A tyrosine on a helix near the N-terminus was the most distinctive residue of the site on this target, a Thermococcus adenine DNA glycosylase. The binder was a 124-residue nanobody, numbered here straight along its chain. All complexes were modelled, and every binding outcome is a prediction, not a measurement.

Target sequence: METPDENTELIEFFVNSLLSWYYQNGRNFPWRETRDPYRILVAELMLQRTKASQVVPVYLEFIKEFPDVLSLSRASPERIREYFSRLGLEWRAEKVLALAKILAEKYEGRIPCDRKELLSLPGIGQYISAAVLSFACDVPVAVVDSNVVRVLSRYFGVTPKGEGRRDRKILGLASKILPKHSHREYNFAIIDFAALICTPKKPKCKRCPLREKCSNKLL

Starting nanobody: QVQLVESGGGLVQPGGSLRLSCAASGFTSSLKVIAWFRQAPGKEREGVSWLLIEINATTYVDSVKDRFTISRHNANNTVYLQMNMLKPEDTAIYYCAASTAFFPRNNLEGFDYWGQGTQVTVSS

This is the structural model for those sequences.
């Protein structure tokens, strides 16, 4: 009982192994090369159920045409819909325009770095608000989707109840393990690890940097 | 701001050793990665070694693995590159670089701060 907490060692191994793995193997995307909350928000709005590689050209053209909130707030709904239809997300165009108009009118074209204010905006839920806070605002918040839930469940041997992204035990664990100084890079690391190694089907455990201490629970 | 000053370069015979130093000053508490890059005559600048500061992890390109060692001395805020078993192809200007974020190691644009460089020449 006076030895280091095994839970602490398990967490440290998880975080350090993911960060080291990410540095060598992580993906580079244009939205990761900025801390501009607008550019990050645009990327996150586009990344729903769409491969990141398919988003890249659409994102780059979009931010070139609409470089800020004010320019987007003046866009025609039809033009926004053209961009989002290339990703199968045309139904978001009205919400994206409404979001831009609110940001222009109530926030002077700035994206708030506050969880409550972000969650009050159309089209912004738990995941996107956490992404803006962590990636742009330097606020230590865990970014949690179903892929992150899968990684945490497998490594720590935790079974989520109901919708895992809303499970209080999973969210508590995600918050507990989050490094305070490298949270942005950690969030990128676990996202990429879930996409490239700890996949839903046929996870690549032979190449997994976490294998040594992974619970590997399939039950 | 962060300032980086390299030293320790010079002329050495094949099989010899050198230790490069990178002294960091300024707001160094925000740094996440310190790295060594090199640029041989007529070639593009390439990464050599990286130190992930928070977790004290190191990595190297394959061509220098087991010959070069990156390390940090906390007391004087200095990062070292110990270079052993030097070869003529190691001849280059060596640069210290630092970043307040870390991108994957093949992302040169992720490094915000650069030293002036120090020449290493391994005679043939």
């Amino acid at each position: 009982m006076e030895t280091p907490d095994e839970n602490t060692e398990l967490i440290e191994f998880f975080v350090n192994s993911l960060l080291s793995w990410y540095y060598q193997n992580g993906r580079n995307f244009p939205w990761r090369e900025t801390r501009d909350p607008y550019r990050i928000l645009v990327a996150e709005l586009m990344l729903q159920r769409t491969k990141a590689s398919q988003v890249v050209p659409v994102y780059l053209e979009f931010i070139k045409e609409f470089p800020d909130v004010l320019s987007l707030s003046r866009a025609s709904p039809e033009r926004i819909r053209e961009y989002f239809s290339r990703l199968g997300l045309e139904w978001r165009a009205e919400k994206v325009l409404a979001l831009a108009k609110i940001l222009a009118e109530k926030y002077e074209g700035r994206i708030p770095c506050d969880r409550k204010e972000l969650l009050s905006l159309p089209g912004i839920g738990q995941y996107i608000s956490a992404a803006v806070l962590s990636f742009a605002c330097d606020v230590p918040v865990a970014v949690v989707d179903s892929n992150v839930v899968r990684v945490l469940s497998r490594y720590f041997g935790v079974t989520p109840k109901g919708e895992g992204r809303r499970d209080r035990k999973i969210l508590g664990l995600a918050s507990k393990i989050l490094p305070k100084h490298s949270h942005r890079e950690y969030n990128f690391a676990i996202i990429d690890f879930a996409a490239l190694i700890c996949t839903p089907k046929k996870p690549k455990c032979k190449r997994c940097p976490l294998r040594e201490k992974c619970s590997n629970k399939l039950l | 701001q962060v300032q980086l000053v390299e030293s320790g370069g010079g002329l050495v015979q094949p099989g010899g050793s050198l230790r490069l130093s990178c002294a960091a000053s300024g707001f160094t508490s925000s740094l996440k990665v310190i790295a060594w890059f090199r640029q041989a005559p007529g070639k593009e600048r390439e990464g050599v070694s990286w130190l992930l500061i928070e977790i004290n992890a190191t990595t190297y390109v394959d061509s220098v693995k087991d010959r070069f060692t990156i390390s940090r001395h906390n007391a004087n805020n200095t990062v070292y590159l110990q270079m052993n078993m030097l070869k003529p192809e190691d001849t280059a200007i060596y640069y210290c670089a630092a970043s307040t974020a870390f991108f994957p190691r093949n992302n040169l644009e992720g490094f915000d701060y650069w030293g002036q460089g120090t020449q290493v020449t391994v005679s043939s």

That tyrosine, Y23, began surrounded by binder residues V33, W50, L52, T59, F102 and R105. To one side, the binder's CDR3 lay along the target loop carrying G26 and N28; to the other, its K32 and E54 reached target H181, S182 and E185. Each mutant was built on the best design so far, the template.

## Mutant 1: K32D+L52P

Predicted affinity after K32D+L52P stood far below the template's. In CDR1, K32 had made a salt bridge with target E185 and a hydrogen bond to the H181 backbone, while L52 in CDR2 had rested on Y23. The mutant could not be placed reliably, so its contacts are unknown. Aspartate might repel E185 and proline might distort CDR2, but neither was tested alone.

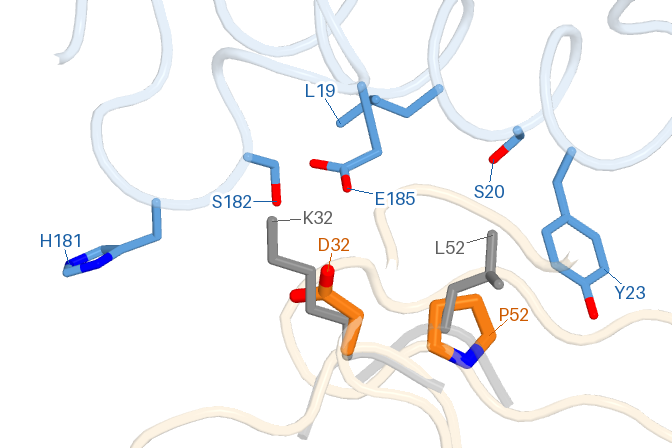
K32D+L52P laid onto the earlier pose near target Y23, H181 and E185, with old side chains gray, new ones orange and target residues blue. The close-ups each come from a single predicted structure, whose polar contacts are dashed; a bond that most other predictions lack is treated as absent in the text.

## Mutant 2: W50S

One would expect W50S to bind more tightly than the template. Like the tryptophan, this CDR2 serine both touched and hydrogen-bonded to target Y23. Binder E54 gained hydrogen bonds to the target backbone at K180, H181 and S182, and an unfavorable approach between binder E109 and target E33 disappeared, although T59 lost its bond to Q24 and R105 its packing on Y23. The smaller side chain may have let the binder settle more comfortably. W50S was carried forward.

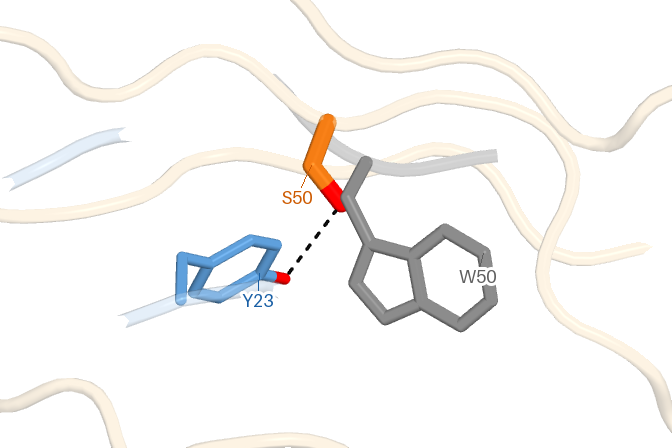
W50S beside target Y23.

## Mutant 3: V33I+G110K

With the template as baseline, V33I+G110K raised predicted affinity. Isoleucine kept CDR1 against target Y23 with one more carbon, and K110 in CDR3 grazed target R32 and E33, where glycine had made no lasting contact. Binder L52 and I55 now reached S20, and R105 returned to the Y23 side chain. Binder K32 lost its E185 salt bridge but also its proximity to the like-charged R35, and E54 let go of K180. Better packing along the helix is a plausible explanation, though the credit cannot be divided. Both substitutions were kept.

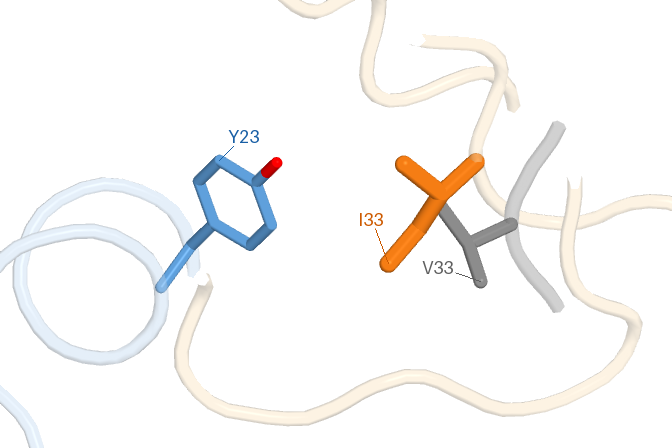
V33I beside target Y23.

## Mutant 4: T59S+P104Y

The effect of T59S+P104Y was a much looser predicted hold on the target. T59 in CDR2 had lain against target Y23 and Q24, and P104 in CDR3 against Y22 and G26. No trustworthy complex emerged. Serine removes a packing methyl group, while tyrosine puts a bulky ring where a compact, rigid proline had met the target loop; either could have been responsible.

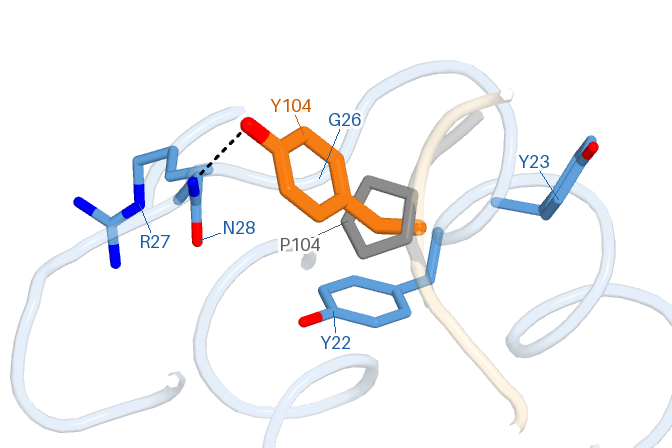
P104Y with target Y22, Y23 and G26 to N28.

## Mutant 5: L52Y+F103H

The binder with L52Y+F103H was predicted to underperform the template badly, and its position on the target was uncertain. L52 had fitted against target S20 and Y23, whereas F103 in CDR3 had only brushed Y23. Crowding of the helix by the larger tyrosine is a reasonable guess, but the more polar histidine could also have unsettled CDR3.

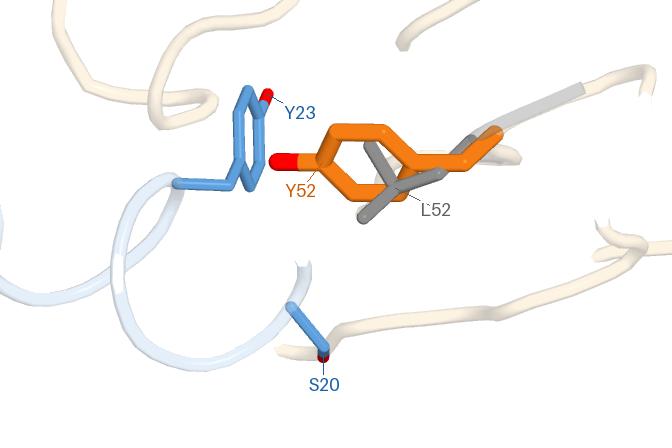
L52Y laid onto the earlier pose beside target S20 and Y23.

## Mutant 6: F111Y

F111Y probably impaired binding. This CDR3 phenylalanine had made only glancing contact with target Y23, and the added hydroxyl gave it a hydrogen bond there. The contacts do not explain the decline, though a hydroxyl that sheds water to enter an interface does not always recover that cost.

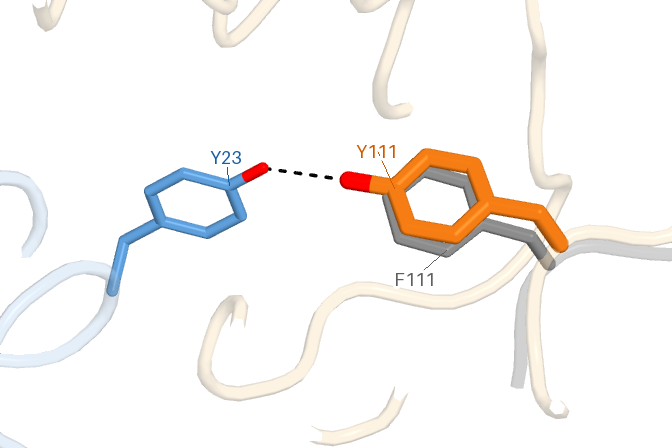
F111Y beside target Y23.

## Mutant 7: E54D+F102L

Computed affinity after E54D+F102L stood above the template's. E54 had leaned on target H181 and hydrogen-bonded to S182; the shorter aspartate scarcely reached S182. In CDR3, leucine retained the phenylalanine's contacts with L19 and E185 but exchanged Y22 for Y23. A branched aliphatic side chain may have suited that hollow better, although neither substitution was isolated. The E54 contacts were apparently dispensable, and this mutant became the template.

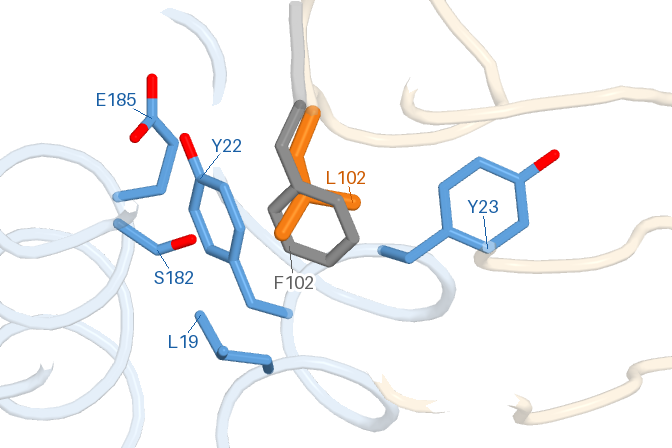
F102L among target L19, Y22, Y23, S182 and E185.

## Mutant 8: A101R+F111Y

One would expect A101R+F111Y to bind more weakly than the new template. Position 101 in CDR3 had no persistent target contact as either alanine or arginine. Y111 again hydrogen-bonded to target Y23, while binder N106 lost its bond to N28. Since F111Y alone had been unfavorable on the previous template, the arginine need not have been the cause.

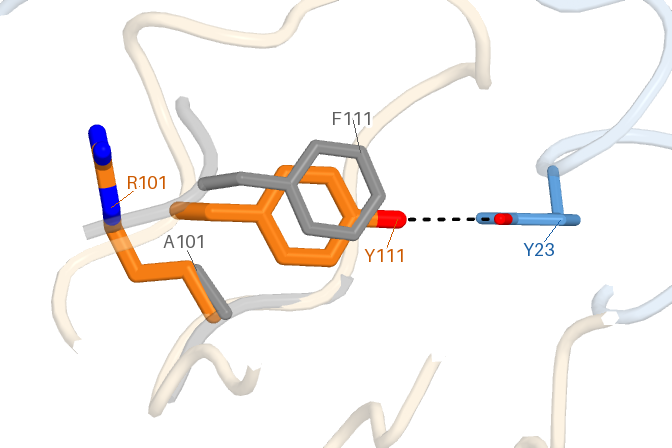
F111Y+A101R with target Y23.

## Mutant 9: N107Y+F111Y

Relative to the template, N107Y+F111Y sharply lowered predicted affinity. N107 in CDR3 had both contacted and hydrogen-bonded to target N28, and tyrosine kept only the packing. Binder P104 and N106 also lost hold of N28, while Y111 made its usual bond to Y23. An asparagine amide can donate and accept hydrogen bonds at short reach, which a long phenol cannot easily imitate.

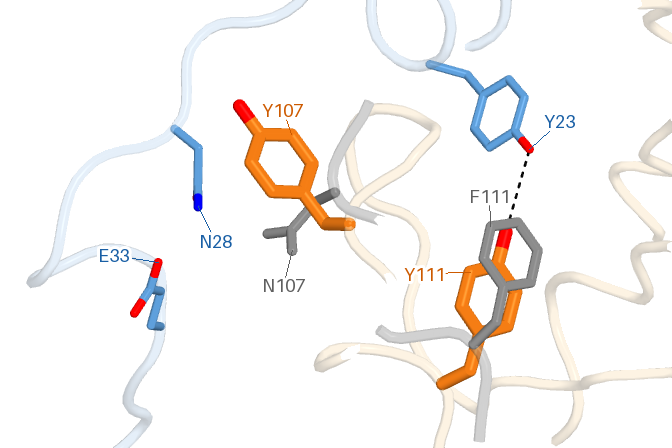
N107Y+F111Y with target Y23, N28 and E33.

## Mutant 10: A101R+N107Y

With A101R+N107Y, the modelled grip on the target was far looser. R101 just reached target E33, which alanine had not. Both hydrogen bonds to N28, from binder positions 106 and 107, were again missing, and L52 slipped off S20. Any attraction between arginine and glutamate seemed too marginal to compensate.

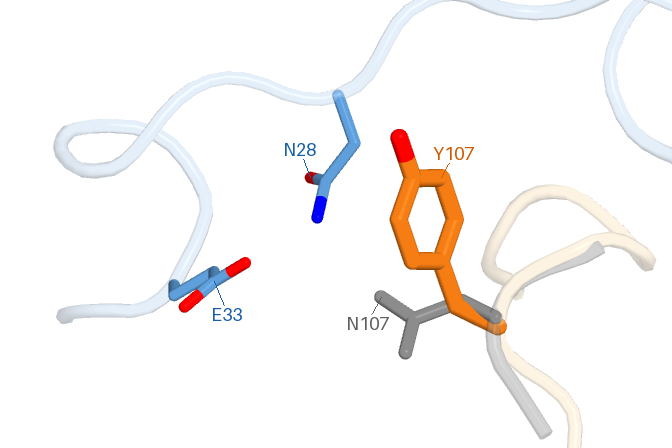
N107Y near target N28 and E33.

## Mutant 11: N107Y

The binder with N107Y alone was predicted to fall well short of the template, so this substitution was sufficient for a large loss. Y107 still lay on target N28, but both hydrogen bonds and the P104 contact there were gone, as was L52's contact with S20. New interactions did not make up for them: binder K32 with E185, D54 with S182, and K110 with E33. The ring probably displaced CDR3 from its close fit around N28.

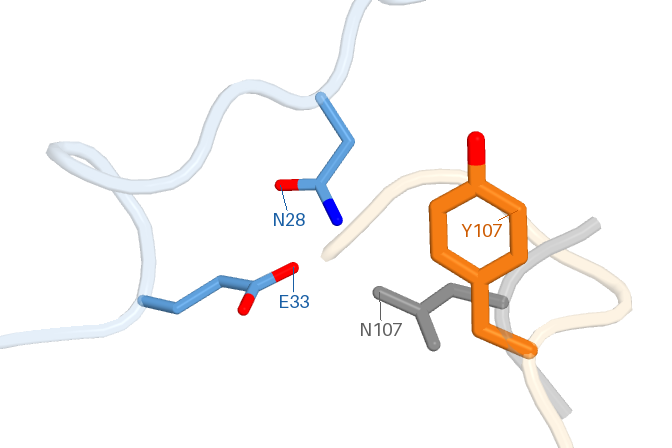
N107Y with target N28 and E33.

## Mutant 12: L52G+P104F

L52G+P104F probably impaired binding severely, and gave no dependable binding orientation. Glycine removed the side chain that had covered target S20 and Y23, and phenylalanine replaced the proline nestled against Y22, G26 and N28. A cavity at the first position or crowding at the second could account for the result.

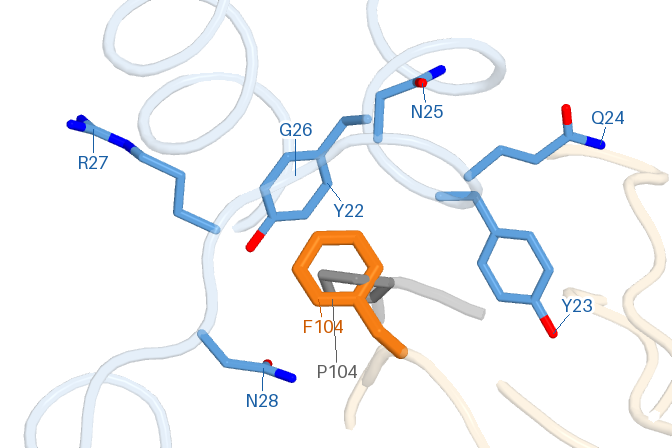
P104F beside the target stretch from Y22 to N28.

## Mutant 13: I34M+N107Y

Predicted affinity after I34M+N107Y stood far below the template's. Position 34 in CDR1 stayed clear of the target with either side chain. The same contacts with target N28 and S20 were lost as with N107Y alone, and the same bonds to E185 and S182 appeared. Methionine offered no evident rescue.

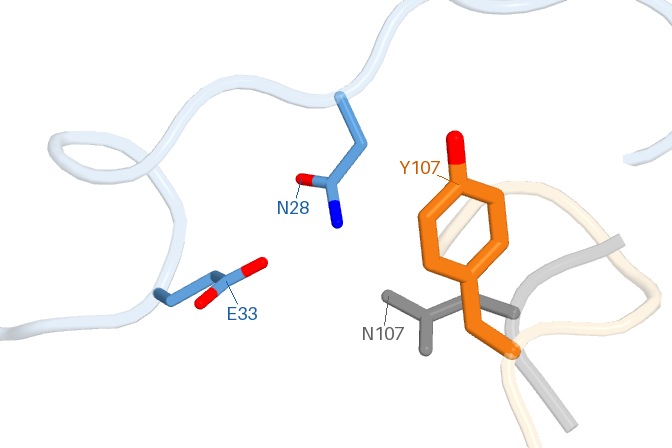
N107Y next to target N28 and E33.

## Mutant 14: F111Y

One would expect F111Y, made alone on this later template, to bind more weakly. Once more a light touch on target Y23 became a hydrogen bond, with no other contact changing. The reason remained unclear, but the penalty had now appeared in two backgrounds.

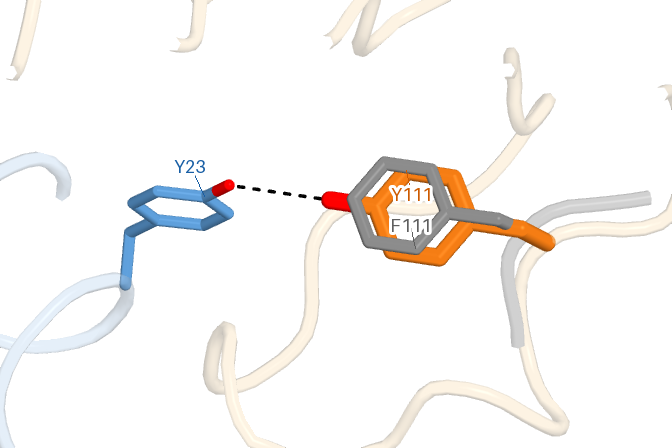
F111Y with target Y23.

## What the predictions favor

The best design was mutant 7, carrying V33I+W50S+E54D+F102L+G110K. It was predicted to bind far better than the starting nanobody, with a confidently modelled interface.

Final nanobody: QVQLVESGGGLVQPGGSLRLSCAASGFTSSLKIIAWFRQAPGKEREGVSSLLIDINATTYVDSVKDRFTISRHNANNTVYLQMNMLKPEDTAIYYCAASTALFPRNNLEKFDYWGQGTQVTVSS

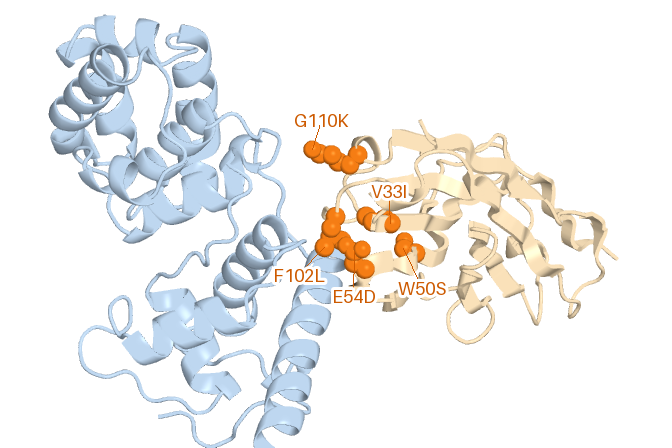
The final complex, with the target pale blue, the binder pale orange and side chains that differ from the start as orange spheres.

The predictions favored enclosing target Y23 with modestly sized side chains: aliphatic I33, L52 and L102, T59 alongside, and a small hydrogen-bonding serine at binder position 50. R105 added packing and a backbone hydrogen bond to Y23, while I55 covered N16, L19 and S20 on the same helix. On the target loop, they favored a compact P104 and short amides at 106 and 107, both bonded to N28. At the other edge, binder K32 held the H181 backbone, but its salt bridge to E185 was not required.

The clearest things to avoid were tyrosine at binder position 107 and, less severely, at 111. Aromatics at 104, aspartate at 32, and proline, glycine or tyrosine at 52 were also suspect, though seen only in paired substitutions. Overall, the predictions favored a close fit around target Y23 and intact hydrogen bonding to N28 over extra polar contacts at the rim.